Designing a minibinder against DNA mismatch repair protein MutT

The binder covered a surface of MutT, from Actinomycetes, made up of a loop, neighbouring strands and one side of a helix. Leucines, alanines and other nonpolar residues lay among arginines and acidic side chains there. The binder itself had 63 residues, arranged in two helices.

Target sequence: MQAAGCVLWRRSPVDGGLEVCLVHRPKYDDWSHPKGKLKHGEEPTAGALREVAEETGYRAVLGPELSSVSYYAGGRPKRVRYWAAEAGPGGFAPNDEVDRILWLPPVAARARLTQVRDRDLVDELTAD

Starting binder: QESEKERLARILKELFREFRELFSEIFEELERSGGSEEEIDRLYQLYNEFQEEFVYLFKKLQQ

Predicted structure:
Amino acid sequence: MQAAGCVLWRRSPVDGGLEVCLVHRPKYDDWSHPKGKLKHGEEPTAGALREVAEETGYRAVLGPELSSVSYYAGGRPKRVRYWAAEAGPGGFAPNDEVDRILWLPPVAARARLTQVRDRDLVDELTAD
Amino acid sequence: QESEKERLARILKELFREFRELFSEIFEELERSGGSEEEIDRLYQLYNEFQEEFVYLFKKLQQ
């Protein structure tokens, strides 16, 4: 099954510092980048933006595609394509998938991410 | 001449930058040295709450 997500970032409204949005999923008790399964026939870029909006409450502007992440879930191979995305207007409200978000500087975001593979995506964002 | 609102906004911006830098150091140390996950999570929640307040105050000063 194909999935899409974003390394969602912003410039702090206060000082312009780079911040990355992480989502907490109570089902897995983890911190990750916003992502989800594509709907049948859905373009991956549209799916990435839809998942960002559903999970974080933010609209976003897509930037470059980043490395994809592959893993197994339920005994089946999964691939998540990721894009860098700049957050636009929005606001978070807890939902069935995500109960909390954090906006963190990259070093702290990297440390808080549960999976090593997700941490490498932060490095790709800051390398650009 | 810098207005009073401009001066306060500049001070708030500098305080926020220092706050972010300090908390980044604290987070790195706690992740490395092994505080309980509950204590670490509570500190991230506190950071988030202060961050939101800084954003609110800064926007009020820019109006």

All structures and changes in binding described here were predicted, and none was measured. Every substitution was made in the binder, and each round was built on and compared with the best design so far.

1. The first round put glycine in place of Gln1, arginine in place of Lys13, alanine in place of Glu29 and leucine in place of Phe58. The result was far inferior by the score and was dropped. Lys13 had rested against target Val14 and Asp15, which arginine only grazed, and Leu58 kept target Val14 but lost Pro13. Positions 1 and 29 had no lasting target contact. A looser hold on the target loop may have outweighed contacts gained elsewhere, though no single substitution could be blamed.

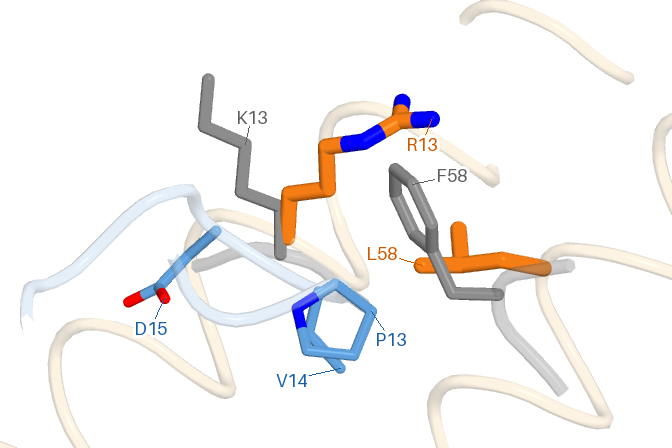
Arginine in place of Lys13 and leucine in place of Phe58 near target Pro13, Val14 and Asp15, with old side chains gray, new ones orange and target residues blue. Here and below, any dashes link polar atoms that lie close in one sampled model; the text follows the consensus of the predictions, so the two can differ.

2. Leucine in place of Phe16, tryptophan in place of Glu31, proline in place of Ile40 and histidine in place of Tyr44 were together expected to hurt greatly. The binder could not be placed reliably on the target. Phe16 had covered target Val14 and Asp15, and Tyr44 had lain against target Leu102, Leu104 and Arg112. Disturbing both patches was a plausible cause, as was putting proline inside a helix.

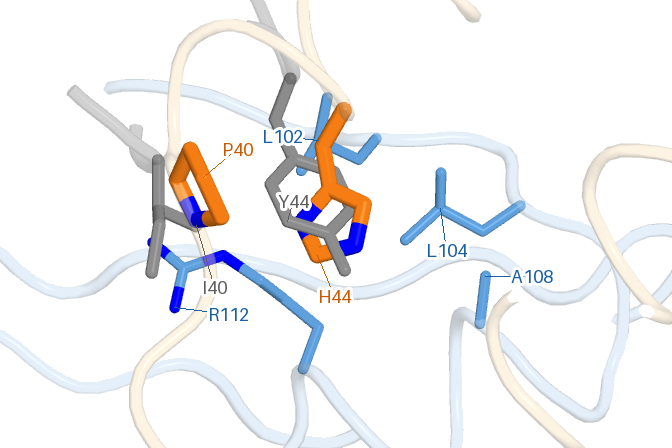
Histidine in place of Tyr44 and proline in place of Ile40, with target Leu102, Leu104, Ala108 and Arg112.

3. Glutamine in place of Glu37 was inferior by the score, so the starting design stayed. The glutamate had formed a salt bridge with target Arg112, whereas glutamine hardly reached it. Since the two side chains are similar in size, the negative charge probably mattered.

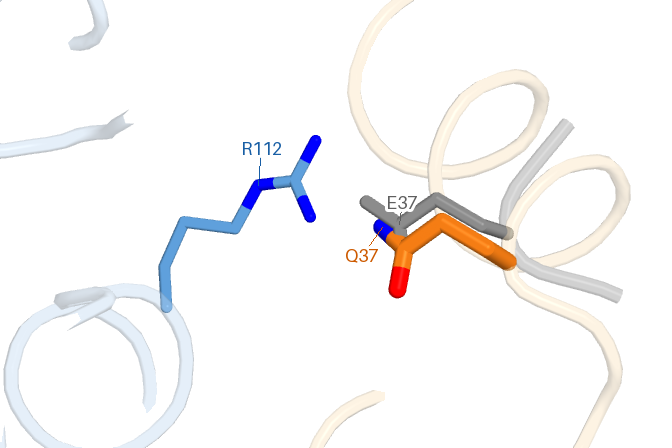
Glutamine in place of Glu37, beside target Arg112.

4. Lysine in place of Arg20 was expected to help, and this became the best design so far. Lysine preserved the salt bridge to target Asp15 but gave up contact with target Pro105, while binder Glu28 lost touch with target Val107. These losses did not explain the improvement.

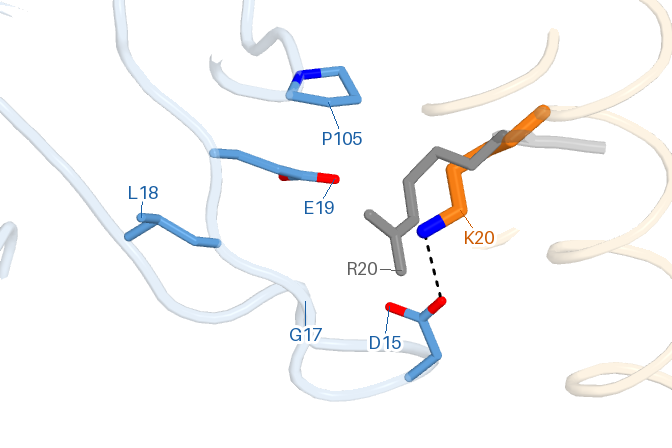
Lysine in place of Arg20, with target Asp15, Glu19 and Pro105.

5. With arginine in place of Gln51, the design was inferior by the score. Glutamine had hydrogen bonded to target Glu19 and the backbone of target Trp103. Arginine made a salt bridge with Glu19 and leaned on Trp103, but also brought its charge close to target Arg10. That repulsion, along with the loss of glutamine's backbone bond, may have cost more than the new contacts returned.

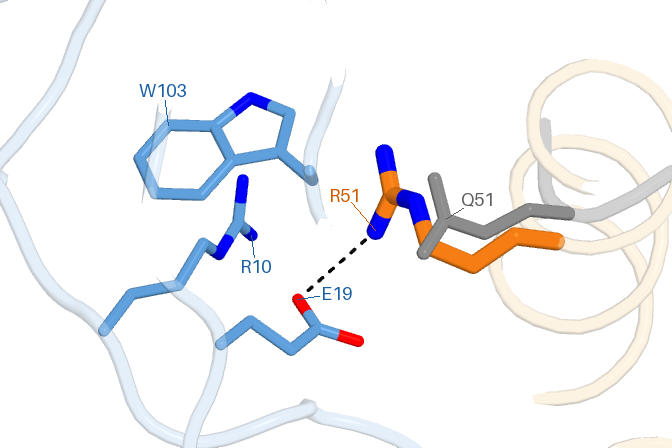
Arginine in place of Gln51, among target Arg10, Glu19 and Trp103.

6. This round combined glycine in place of Lys13, histidine in place of both Arg17 and Glu37, and methionine in place of Gln51. It was expected to hurt badly, and no dependable model of the complex emerged. The substitutions removed the acid paired with target Arg112 and the amide bonded to target Glu19 and Trp103. Glycine might also have weakened the first helix.

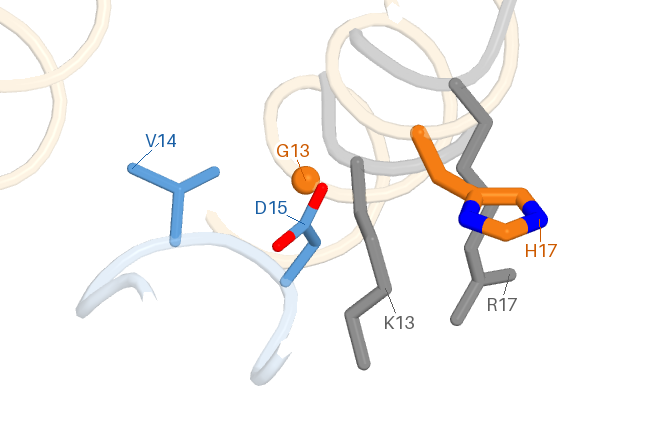
Glycine in place of Lys13 and histidine in place of Arg17, near target Val14 and Asp15.

7. Glutamate in place of Lys13, tyrosine in place of Glu37, methionine in place of Tyr44 and isoleucine in place of Lys59 gave a design far inferior by the score. Position 37 traded its salt bridge with target Arg112 for a hydrogen bond to target Asp29. Met44 kept target Leu104 and Arg112 but lost Leu102, and Glu13 set an acid beside target Asp15. Any of these could have contributed.

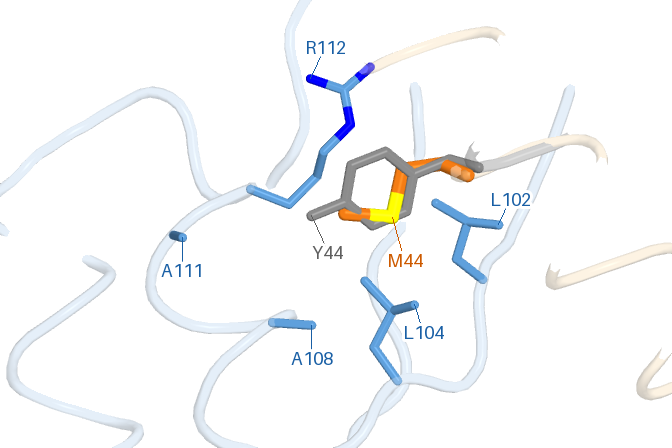
Methionine in place of Tyr44, with target Leu102, Leu104 and Arg112.

8. Valine in place of Phe27 was superior by the score and was carried forward with Lys20. In the best design so far, the phenylalanine had no longer been making a stable target contact. Valine settled against target Ala108, as did binder Phe23, while binder Ser24 and Glu28 met target Val107. The smaller side chain probably let the first helix sit more snugly against the target helix.

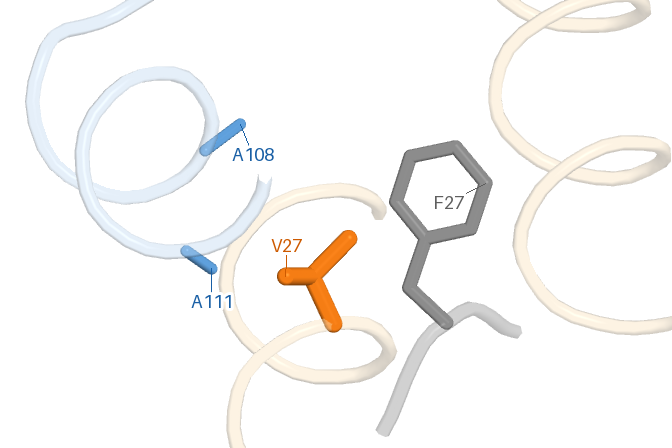
Valine in place of Phe27, near target Ala108 and Ala111.

9. Next came methionine in place of Phe19, phenylalanine in place of Tyr44, isoleucine in place of Val55 and leucine in place of Phe58. The set was about level by the score and was not kept. Phe44 retained tyrosine's packing without its hydrogen bond to the backbone of target Ala108, suggesting that the ring mattered more than the hydroxyl. Ile55 still covered target Pro13 and Val14, and position 58 touched only Val14 both before and after. Position 19 stayed off the interface. Opposing effects could have cancelled.

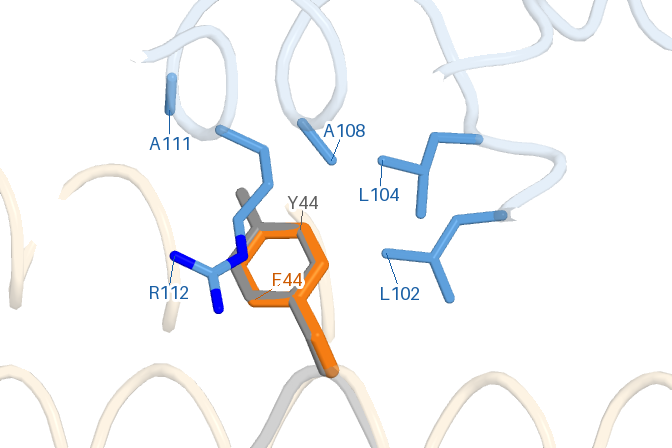
Phenylalanine in place of Tyr44, with target Leu102, Leu104, Ala108 and Arg112.

10. Valine in place of both Ser24 and Ile40, arginine in place of Leu46 and leucine in place of Gln62 were expected to help, and all four were carried forward. Val24 reached target Pro105 as well as Val107, and Val40 lay against target Arg112, which isoleucine had only brushed. Binder Phe23 gained target Leu104 and Pro105, while positions 46 and 62 made no regular contact. Broader nonpolar packing was a likely reason, although no substitution was tested alone.

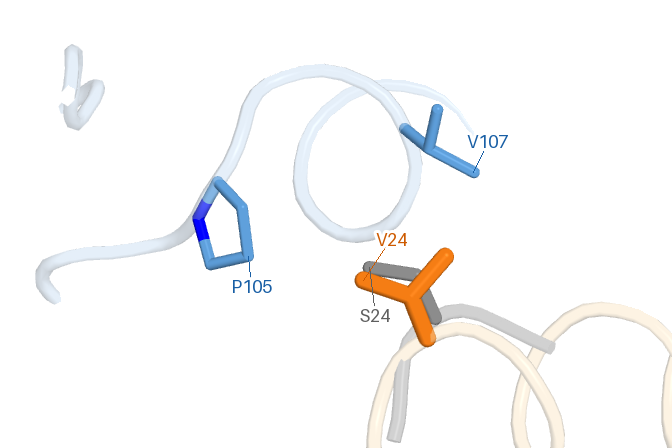
Valine in place of Ser24, beside target Pro105 and Val107.

11. Lysine in place of Arg32 left predicted binding essentially unchanged and was not adopted. Neither side chain engaged the target, and the swap preserved the positive charge.

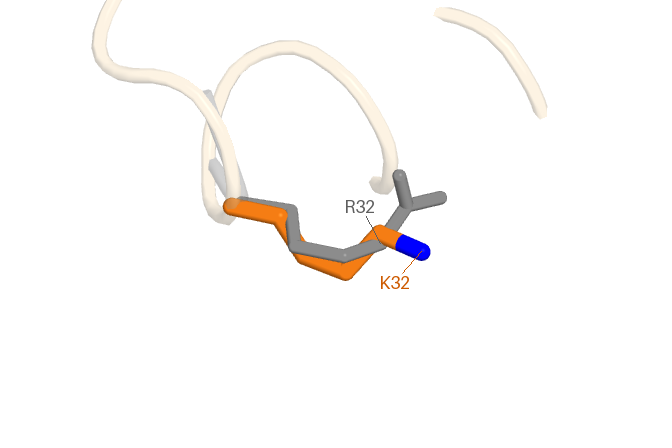
Lysine in place of Arg32, with no target residue near enough to draw.

12. Aspartate in place of Asn48 was expected neither to help nor to hurt, so asparagine stayed. Both rested on target Leu102, consistent with their similar shapes. Binder Val40 lost its contact with target Arg112, and binder Asp41 its salt bridge with target Arg100, at no evident net cost.

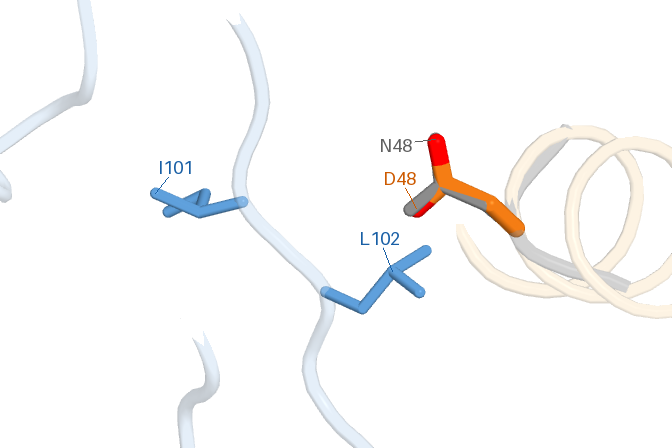
Aspartate in place of Asn48, next to target Ile101 and Leu102.

13. On its own, leucine in place of Phe58 was far inferior by the score. The ring had spanned target Pro13 and Val14, but leucine scarcely touched Val14. Binder Phe23 also lost target Leu104, Pro105 and Ala108, while new contacts formed with target Trp31 and Arg112, suggesting that the binder had shifted. Leucine had been tolerated in round 9, so its cost apparently depended on the surrounding sequence.

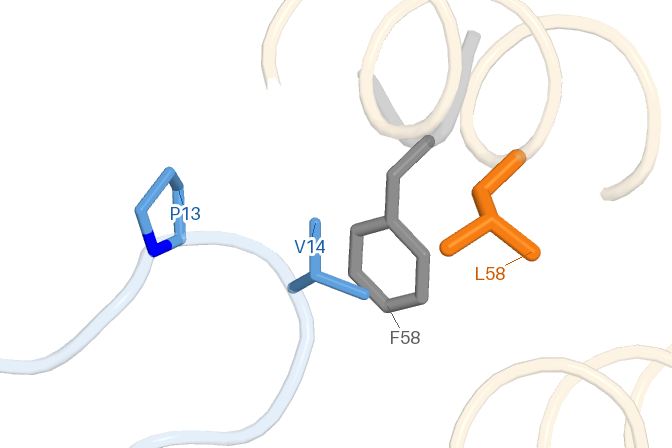
Leucine in place of Phe58, with target Pro13 and Val14.

14. Methionine in place of Lys13, serine in place of Glu31, and lysine in place of both Gln45 and Phe54 were expected to hurt severely. The binder's position became too uncertain to read contacts from. Previously Lys13 had touched target Val14 and Asp15, and Glu31 target Ala111, while the other two lay at the margins of the interface. Replacing the nonpolar Phe54 with a charge might have disturbed the binder's own fold, but the cause remained open.

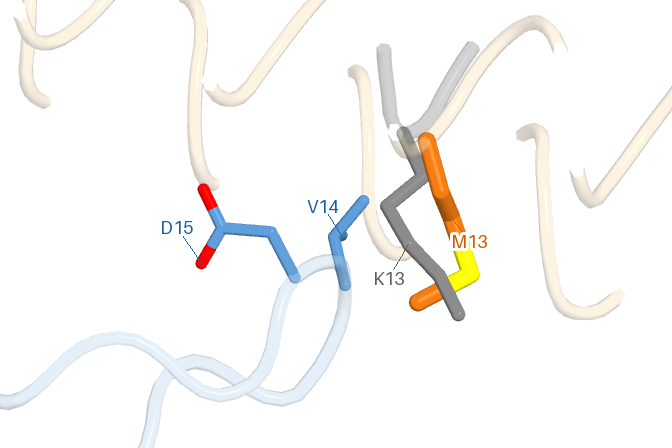
Methionine in place of Lys13, near target Val14 and Asp15.

15. Isoleucine in place of Phe58 proved far inferior by the score. Like leucine in round 13, it lost target Pro13 and only skimmed Val14, and binder Phe23 again came away from target Leu104, Pro105 and Ala108. In this version of the binder, the ring's reach seemed to support packing well beyond its immediate neighbours.

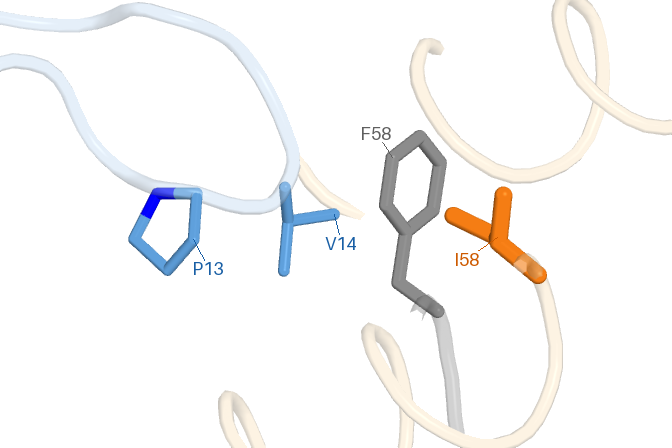
Isoleucine in place of Phe58, beside target Pro13 and Val14.

16. Putting isoleucine in place of Val55 gave a comparable design by the score, and valine was retained. Both branched side chains covered target Pro13 and Val14, so the extra carbon appeared to fit without adding anything useful.

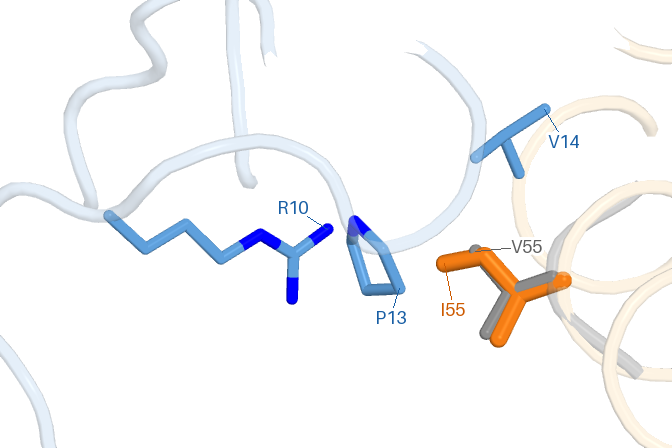
Isoleucine in place of Val55, with target Arg10, Pro13 and Val14.

17. Tyrosine in place of Lys20 was expected to hurt a great deal. The salt bridge to target Asp15 disappeared, and the ring lay on target Pro105 and Ala108. Binder Phe23 lost both of those residues, along with target Leu104. Tyrosine thus removed a charge pair that both arginine and lysine had supplied, and probably competed with Phe23 for the same surface.

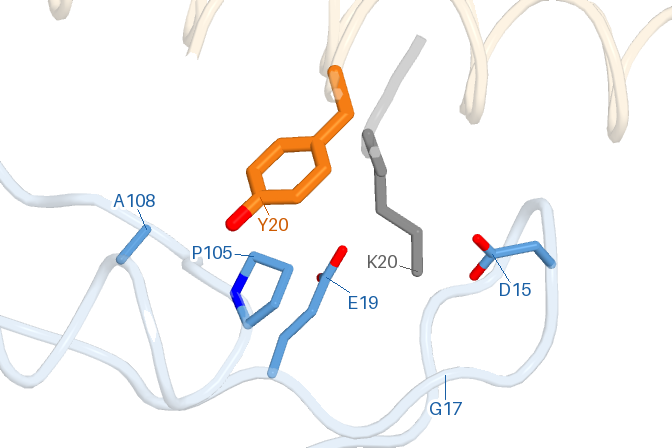
Tyrosine in place of Lys20, with target Asp15, Pro105 and Ala108.

18. The design with lysine in place of Glu31 was inferior by the score. Lysine stayed against target Ala111 and added a hydrogen bond to its backbone. However, binder Phe23 lost target Leu104 and Pro105, and binder Val24 also lost Pro105. That packing may have been worth more than the new bond, and a positive charge may have been ill suited to a target helix carrying Arg112 and Arg119.

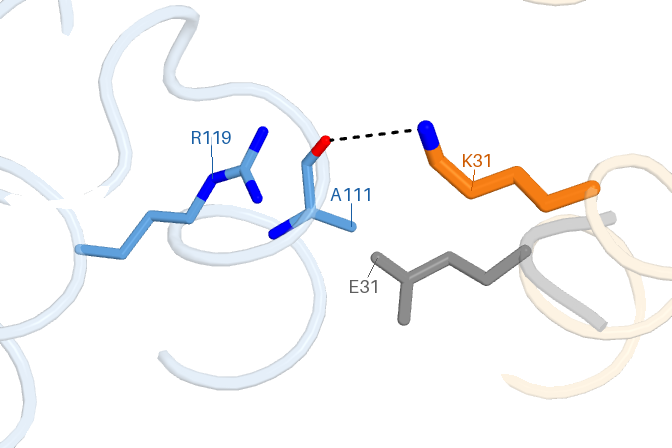
Lysine in place of Glu31, near target Ala111 and Arg119.

19. Glutamate in place of Tyr44 was far inferior by the score. It formed a salt bridge with target Arg112 and still touched target Leu102 and Leu104, but lost both the packing and the backbone hydrogen bond at target Ala108. Nearby hydrogen bonds rearranged, with binder Gln51 letting go of target Trp103. Setting a charge against two leucines, where a ring had been, probably cost more than the salt bridge repaid.

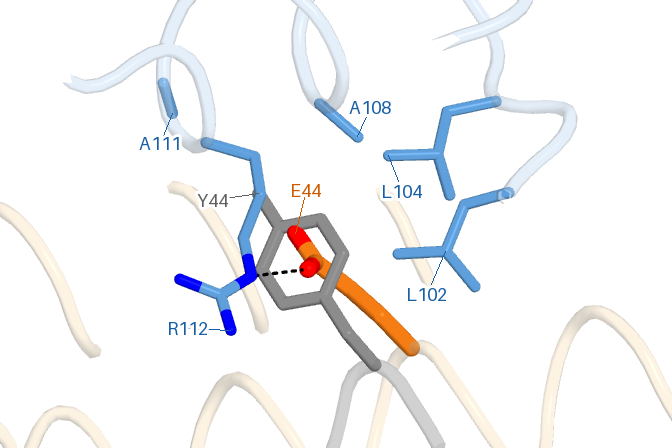
Glutamate in place of Tyr44, among target Leu102, Leu104, Ala108 and Arg112.

The best design overall came from round 10 and was far superior to the start by the score. It carried Lys20 from round 4, Val27 from round 8, and Val24, Val40, Arg46 and Leu62 from round 10.

Final binder: QESEKERLARILKELFREFKELFVEIVEELERSGGSEEEVDRLYQRYNEFQEEFVYLFKKLLQ

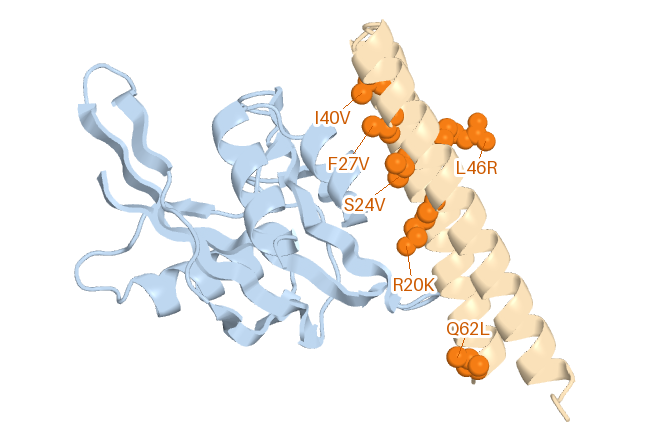
The whole final complex, with the target pale blue, the binder pale orange and the side chains that differ from the start shown as orange spheres.

For this target, the predictions favored close nonpolar packing across the middle of the site. Binder Phe23, Val24 and Val27 together covered target Leu104, Pro105, Val107 and Ala108, with valine preferred to a bulky ring at position 27. An aromatic residue at binder position 44 suited target Leu102 and Leu104. Over the target loop from Pro13 to Asp15, the favored binder residues were Lys13, Phe16, Phe58 and either valine or isoleucine at 55, although positions 13 and 16 were never varied alone.

Around that packing, the predictions favored matched polar groups on the binder: lysine at 20 for target Asp15, an acid at 37 for target Arg112, and neutral glutamine at 51 for target Glu19 and the Trp103 backbone. They argued against a smaller aliphatic residue at 58 in the final design, tyrosine at 20, an acid at 44, and a positive charge at 31 or 51. A new salt bridge or hydrogen bond was generally not expected to help when it came at the expense of existing packing.